# A nanobody against the bacterial UPF0102 protein CEN88_357

The target is CEN88_357, a bacterial protein of the UPF0102 family, and the sequence here may be a single domain of it. The site spans several strands, part of a helix and a neighbouring loop, mixing hydrophobic side chains with charged ones.

Target sequence: MGDARKILGFRGEKRAVQFLVRKNYQILDQNLRLKFGEIDILAADGDDIVIVEVKTKTGDEMGNPLEQIDKKKRKKLLLLAREIYRLYPDRNIRIDAIGIEDNKIDHIKNAVGFE

Starting nanobody (VHH): QVQLVESGGGLVQAGGSLRLSCAVSGRSIIIRYMGWFRQAPGKEREFVATIDIVRGETLYADSVKGRFTISRDTAKNMVFLQMNSLKIEDTALYYCAVQLPSGDSSGYRPSDFDYWGQGTQVTVSS

Predicted complex (target, then binder):
């Protein structure tokens, strides 16, 4: 059922945006399509530009959001970070993950590092 | 402190060209839109052109479309307005402006722009 996963993902992204706004992040864009893929949320945390990957789940079986970013997705996120650097070259670019499970929101700063 | 400094204005004959520049300083701000507005004596400040920094999209007032081109030098934090086929009615004080991210950004309403330059005069003669 593609519709159920789509609706769950949409609700998760809205909750992630609200969470980030409460933490005084500025939302720059959502569902931003770039050459190497799509950024769920692009935000600013003070001087940092933050790429936020949002993961939503059904049930309580999942661990932290970092465990859900496989190697292929990590590579894509790093390519997206390079694209964002071209837009804001004098800013630090950070990749975070937000996991959403029912009533829990987990926010992992620097979930993907530049190696 | 955010500072916007325009340059490149002057006197030009109708049909001629000018290139305006705006240098933006202020490393602590995140810019969503950069753009140009103008004001003729006795008139309201009006939208000319803006560029969406994130999406790379440009927006132009109908009166300048096809004649003016907005561009950005990301490395130098500058925005430019190339003005071709200038008309007498393009005579105005031209302002550079930037809009910070917000939930209800328009990219064209003067009231939505957060920082403004002092302006540079463009005068088009016959």

All structures and binding effects described here are computed, and none has been measured. Residues are numbered sequentially along each chain, without an antibody numbering scheme.

In the starting model, the binder's CDR1 lies against target Leu28, Ile49, Tyr88 and Arg91, while CDR2 covers Leu32, Leu42 and Tyr88. Both loops reach target Asp29, and CDR3 rests on Leu28. Each candidate is made from the incumbent, the best design so far, and compared with it.

## The CDR3 margin

The first candidate changes binder Ser102 to Arg, at a CDR3 position with no lasting target contact. The mutation is predicted to improve binding, and Arg102 is carried forward. The arginine finds no steady partner either, so the contacts do not explain the gain.

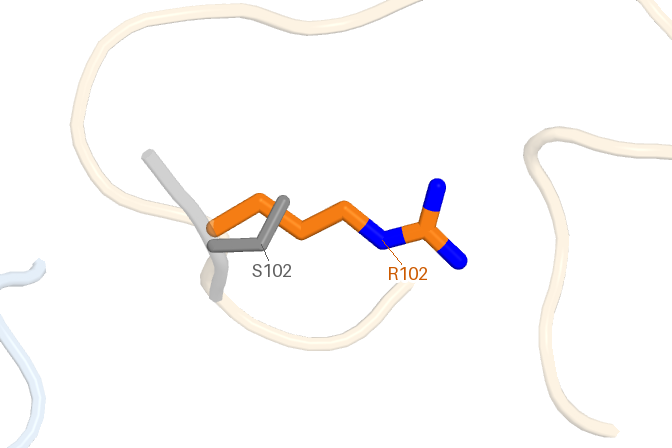
Ser102 to Arg, with the old side chain gray and the new one orange; target residues, blue in the close-ups, are too distant to appear here. Only one of the repeated predictions is pictured each time, with dashes for its possible hydrogen bonds; the text follows the consensus of the predictions, so the two can differ.

## CDR1 and CDR2 around target Tyr88 and Asp29

Next, binder Ile31 to Leu is paired with Arg55 to Gln. Ile31 hydrogen-bonds through its backbone to target Tyr88. Arg55 forms a salt bridge with target Asp29, hydrogen-bonds to the Gln30 backbone and lies against Leu32. The pair is computed to be strongly unfavorable. The nanobody can no longer be placed reliably on the target. Glutamine lacks the charge for a salt bridge, a plausible cause, but the two mutations cannot be separated here.

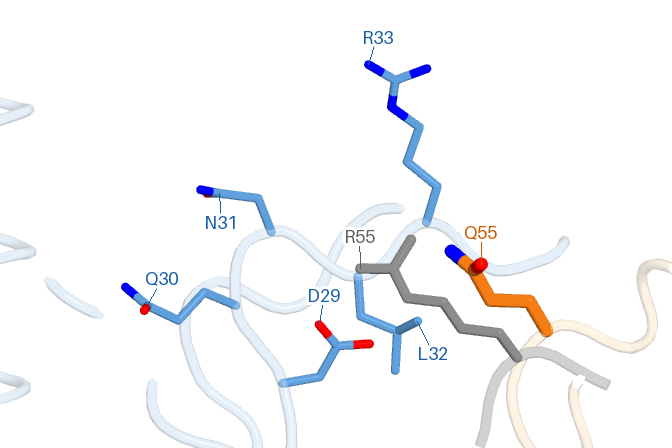
Arg55 to Gln, beside the target stretch from Asp29 to Arg33.

Another candidate combines Ile30 to His with Ile31 to Phe in CDR1. In the incumbent, Ile30 sits against target Ile49 and Tyr88, and Ile31 has its backbone bond to Tyr88. Together the mutations are predicted to be severely damaging, and no dependable bound arrangement emerges. A polar ring may suit that hydrophobic patch poorly, or phenylalanine may distort the loop, or both.

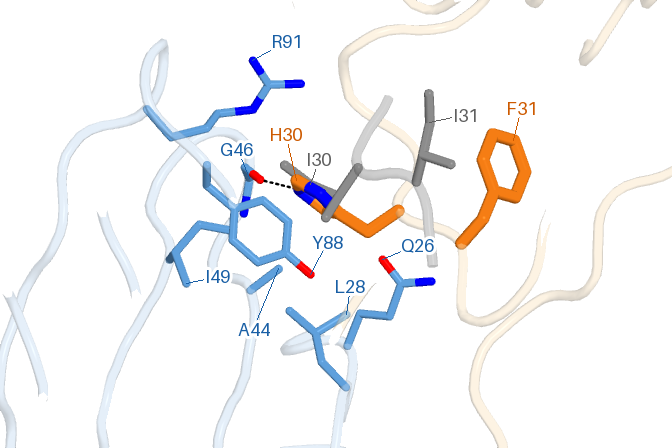
Ile30 to His and Ile31 to Phe, with target residues including Leu28, Ile49, Tyr88 and Arg91.

Binder Ile29 to Asn alters a residue whose backbone hydrogen-bonds to target Arg91. This is predicted to impair binding, so the incumbent stays. Asparagine keeps the same bond, leaving the loss unexplained by contacts. Perhaps the isoleucine side chain helps hold CDR1 in shape.

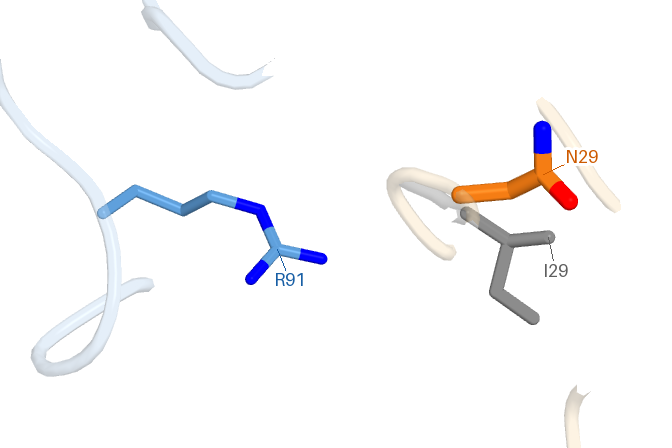
Ile29 to Asn, next to target Arg91.

Binder Ile31 to Thr returns, as a single mutation, to the residue whose main chain bonds to target Tyr88. The result is computed to be highly unfavorable, with no trustworthy model of the complex. Threonine has the same backbone groups and beta branching as isoleucine but is smaller and more polar. The isoleucine's hydrophobic bulk may therefore support the loop conformation that presents the bond.

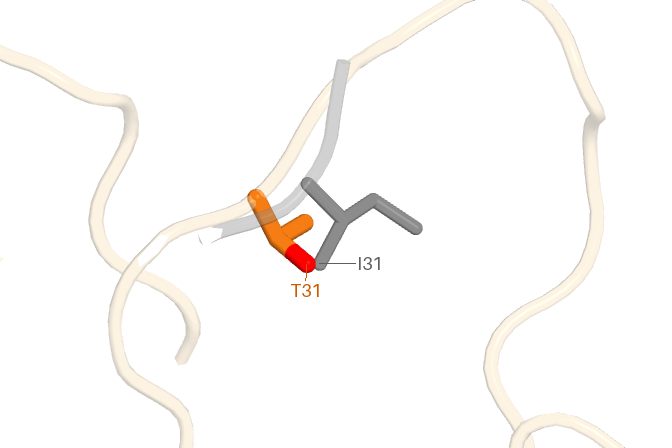
Ile31 to Thr, with no target residue near enough to be drawn.

In CDR2, Arg55 to Lys replaces the side chain that engages target Asp29, Leu32 and the backbone of Gln30. The exchange is predicted to impair binding greatly, and the nanobody's position becomes uncertain. Since lysine is also positive, charge alone seems insufficient. Arginine's flat guanidinium can donate hydrogen bonds across a wider span, which probably lets it reach a carboxylate and a backbone carbonyl together.

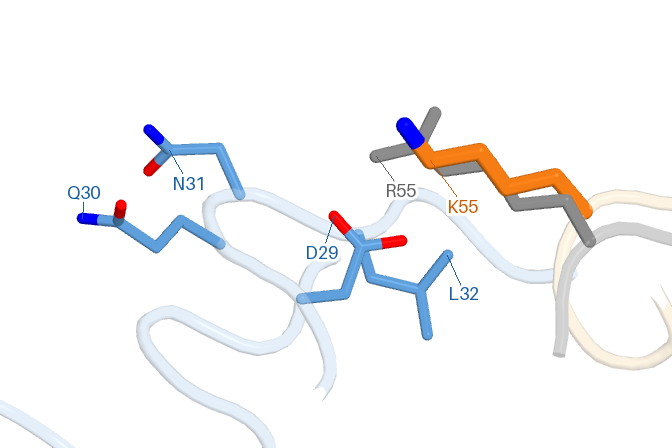
Arg55 to Lys, with target Asp29, Gln30, Asn31 and Leu32.

## CDR2 beside the target helix

The next candidate takes binder Gly56 to Gln. The glycine makes no persistent contact with the target. This mutation is predicted to be advantageous, and Gln56 joins the incumbent. The new side chain rests on target Leu87, apparently covering surface that glycine cannot reach. Nearby contacts shift too: binder Ser28 gains a hydrogen bond to target Arg91 as binder Arg27 loses its backbone bond there, and binder Ile30 and Val54 pick up target Asp47 and Leu28, respectively.

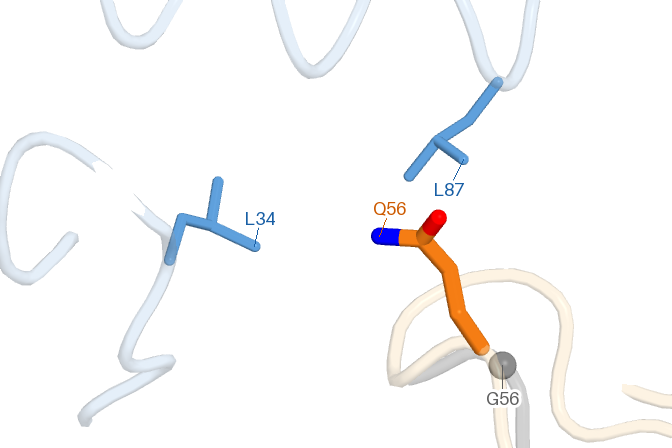
Gly56 to Gln, with target Leu34 and Leu87.

## The target strand from Leu28 to Leu32

Binder Arg32 to Gly comes together with Val54 to Trp. Arg32 forms a salt bridge with target Asp29 and bonds to the Leu28 backbone, while Val54 nestles among target Leu28, Asp29, Leu32, Leu42 and Tyr88. The combination is predicted to be very damaging. No convincing complex forms in the model. Glycine removes the charged side chain, and tryptophan is probably too large for the valine's niche, though neither can be blamed alone.

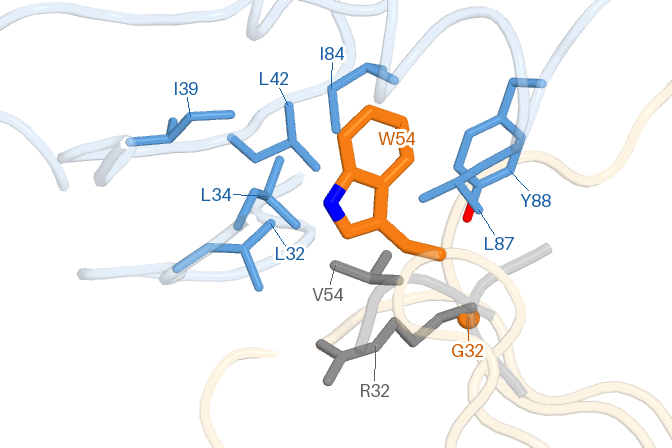
Val54 to Trp and Arg32 to Gly, laid onto the earlier design's pose, with target residues including Leu32, Leu42, Leu87 and Tyr88.

The following candidate joins binder Ile31 to Lys with Arg55 to Pro. In this incumbent, Ile31 has its backbone bond to target Tyr88 and Arg55 its salt bridge to Asp29. These changes are computed to be strongly unfavorable, leaving the binding mode unresolved. Either could be responsible: lysine puts charge in place of a hydrophobic residue, while proline gives up the salt bridge and constrains the CDR2 backbone.

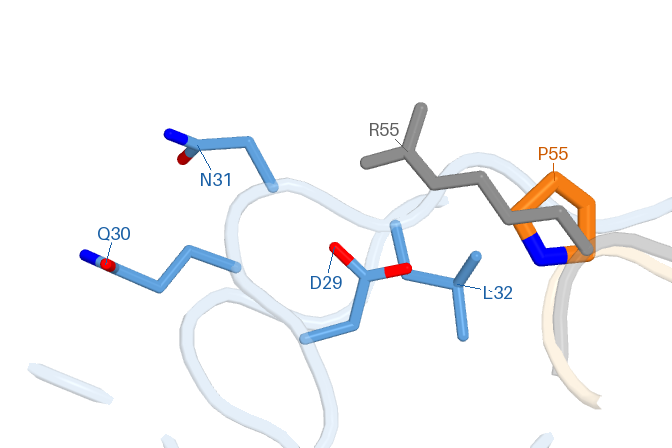
Arg55 to Pro, overlaid on the earlier design's pose, with target Asp29 through Leu32.

Binder Arg32 to Asn changes only the CDR1 arginine that holds target Asp29 and the Leu28 backbone. It is predicted to impair binding severely, and the model settles on no reliable placement. Asparagine can form hydrogen bonds, but it is short and neutral, so this position probably needs arginine's reach, its charge or both.

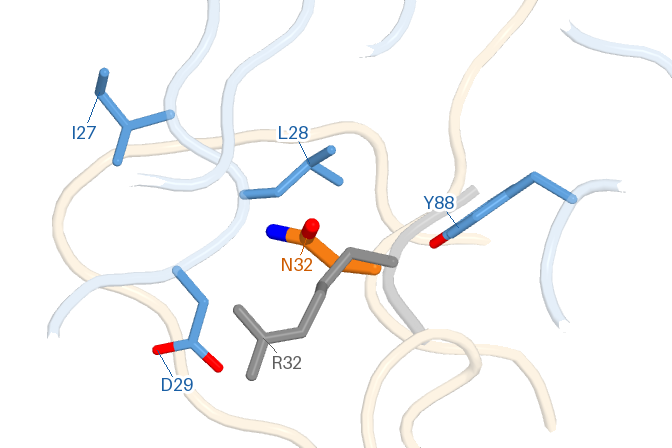
Arg32 to Asn, superimposed on the earlier design's pose, with target Ile27, Leu28, Asp29 and Tyr88.

## CDR3 near target Ile27

In CDR3, Leu100 to Thr is combined with Gly103 to Leu. Leu100 has no stable target contact, and Gly103 only grazes target Ile27. The pair is computed to be favorable, and both mutations enter the incumbent. Leu103 now lies against target Val17 and Ile27, while Thr100 just brushes Gln26. Binder Pro101 also gains target Gln26. In CDR1, Arg27 recovers its backbone bond to target Arg91, Ser28 loses its own bond there, and Ile30 leaves target Asp47. Hydrophobic burial by the leucine is an attractive explanation, but no candidate isolates it.

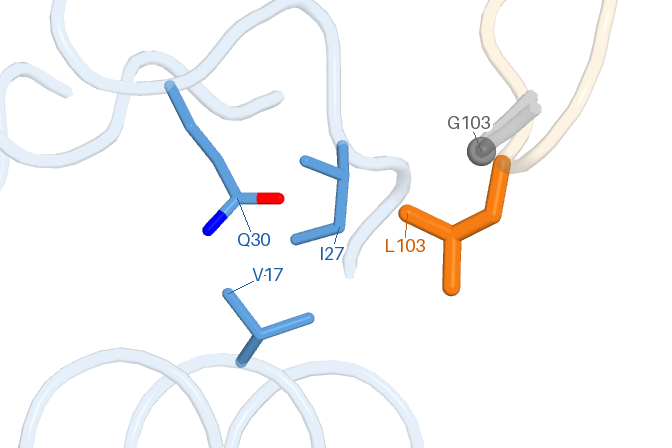
Gly103 to Leu, with target Val17, Ile27 and Gln30.

## The CDR2 and CDR3 flanks

Binder Gln56 to Gly removes the side chain lying on target Leu87 and restores the starting residue. The reversal is predicted to be highly damaging, so Gln56 stays. Glycine holds no steady contact, and the binder's framework Arg72 loses its hydrogen bond to the Leu87 backbone. Both directions of this exchange favor glutamine, which may steady the whole edge of the interface as well as cover the leucine.

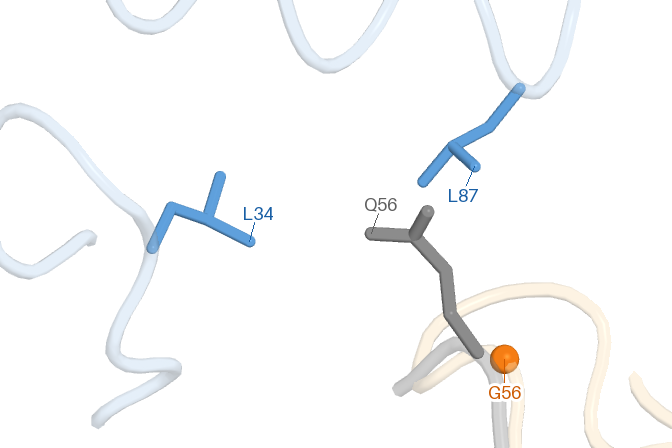
Gln56 to Gly, with target Leu34 and Leu87.

Binder Asp104 to Tyr changes a CDR3 residue with no regular partner on the target. It is predicted to be tolerated, with essentially no change, and the incumbent is kept. Tyrosine also fails to engage the target, which presumably explains why such different chemistry matters so little.

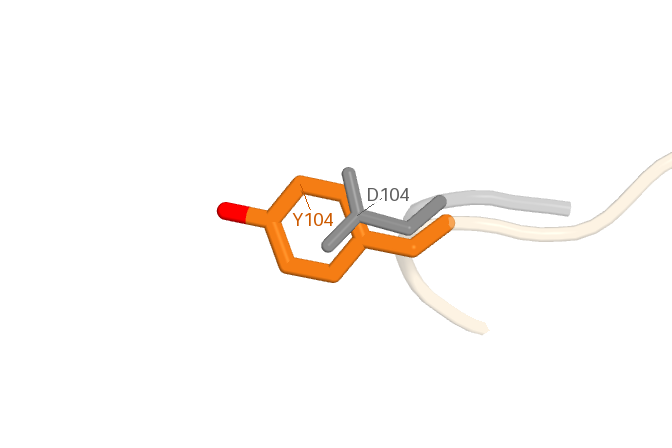
Asp104 to Tyr, with no target residue close enough to show.

Farther along CDR3, Arg109 to Ser replaces another residue without a sustained target contact. The effect is computed to be about neutral, and Arg109 remains. Serine makes no lasting contact either, suggesting that the interface does not depend on this charge.

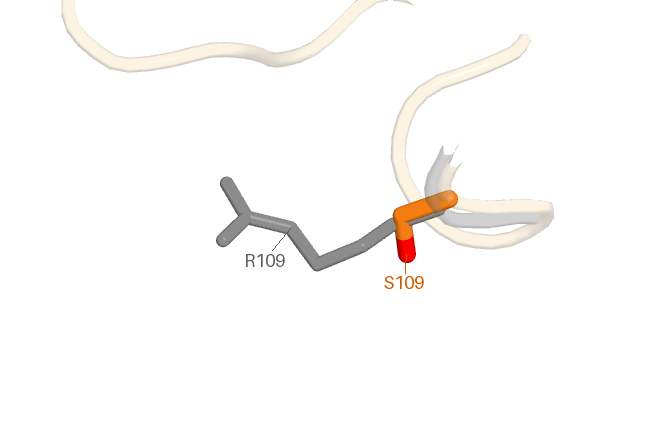
Arg109 to Ser, with no target residue within drawing range.

## CDR1 and CDR2 over the target strands

Binder Ile30 to Phe alters a side chain now surrounded by target Leu28, Ala44, Ile49, Tyr88 and Arg91. The mutation is predicted to impair binding sharply and is dropped. Phenylalanine keeps all those neighbours and adds Asp47, but binder Arg32 and Val54 both lose their packing against target Leu28. A hydrogen bond to target Arg91 also passes from binder Arg27 to Ser28. The ring probably fits only by displacing the residues around it, so touching more of the target need not mean fitting it better.

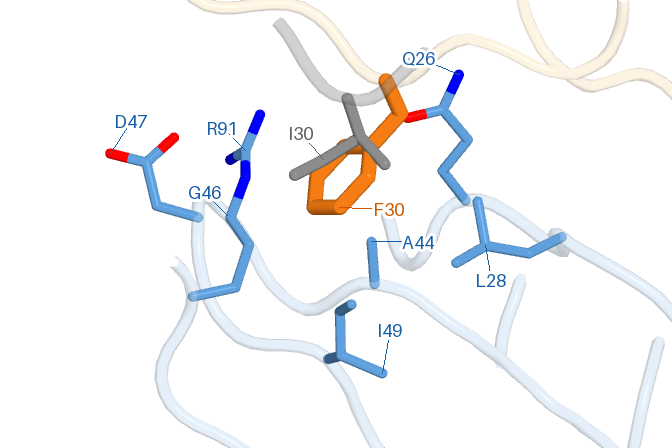
Ile30 to Phe, with target residues including Leu28, Ala44, Asp47, Ile49 and Arg91.

Binder Arg55 to Trp puts an indole where arginine pairs with target Asp29, bonds to the Gln30 backbone and leans on Leu32. This candidate is computed to be very unfavorable, and the incumbent stands. Tryptophan hydrogen-bonds to Asp29 and lies against it and Leu32, but the salt bridge and backbone bond are gone, and binder Val54 loses target Tyr88. A bulky neutral donor appears unable to replace the guanidinium.

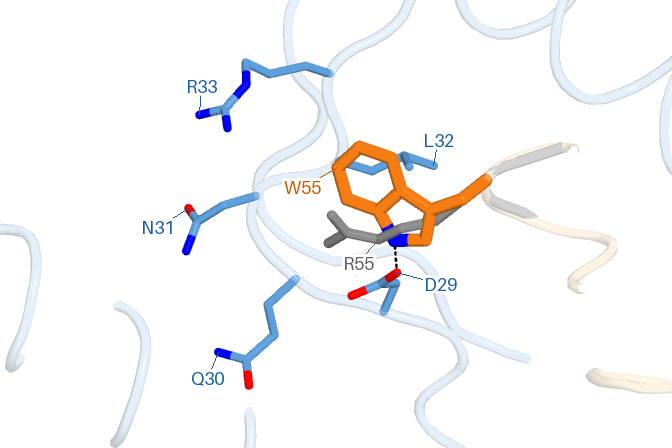
Arg55 to Trp, beside target Asp29 through Arg33.

## The whole interface

The best design carries Gly56 to Gln, Leu100 to Thr, Ser102 to Arg and Gly103 to Leu. It is predicted to bind far better than the starting nanobody, and its interface is modelled with confidence.

Final nanobody: QVQLVESGGGLVQAGGSLRLSCAVSGRSIIIRYMGWFRQAPGKEREFVATIDIVRQETLYADSVKGRFTISRDTAKNMVFLQMNSLKIEDTALYYCAVQTPRLDSSGYRPSDFDYWGQGTQVTVSS

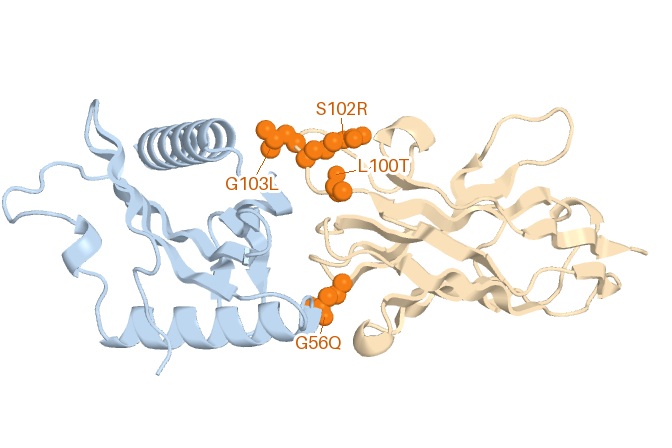
The final complex, with the target pale blue, the binder pale orange and the side chains that differ from the start as orange spheres.

The predictions favor a binder that meets target Asp29 with arginines at positions 32 and 55, each also bonding to the neighbouring target backbone. Beside them, they favor compact aliphatic side chains: Ile30 among target Leu28, Ala44, Ile49 and Tyr88, and Val54 among Leu28, Leu32, Leu42 and Tyr88, although the valine is changed only as part of a pair. Binder Ile29 and Ile31 are also worth keeping, even though their target contacts run through the backbone.

The predicted gains lie around this core. They favor glutamine at binder position 56 against target Leu87, and Thr100 together with Leu103, whose hydrophobic side chain reaches target Val17 and Ile27. Binder Arg102 helps for no visible reason, while positions 104 and 109 accept the substitutions tried. The predictions argue against aromatic rings in the closely packed core, polar replacements for the CDR1 isoleucines, glycine at position 56, and giving up either arginine at target Asp29, even for lysine at position 55.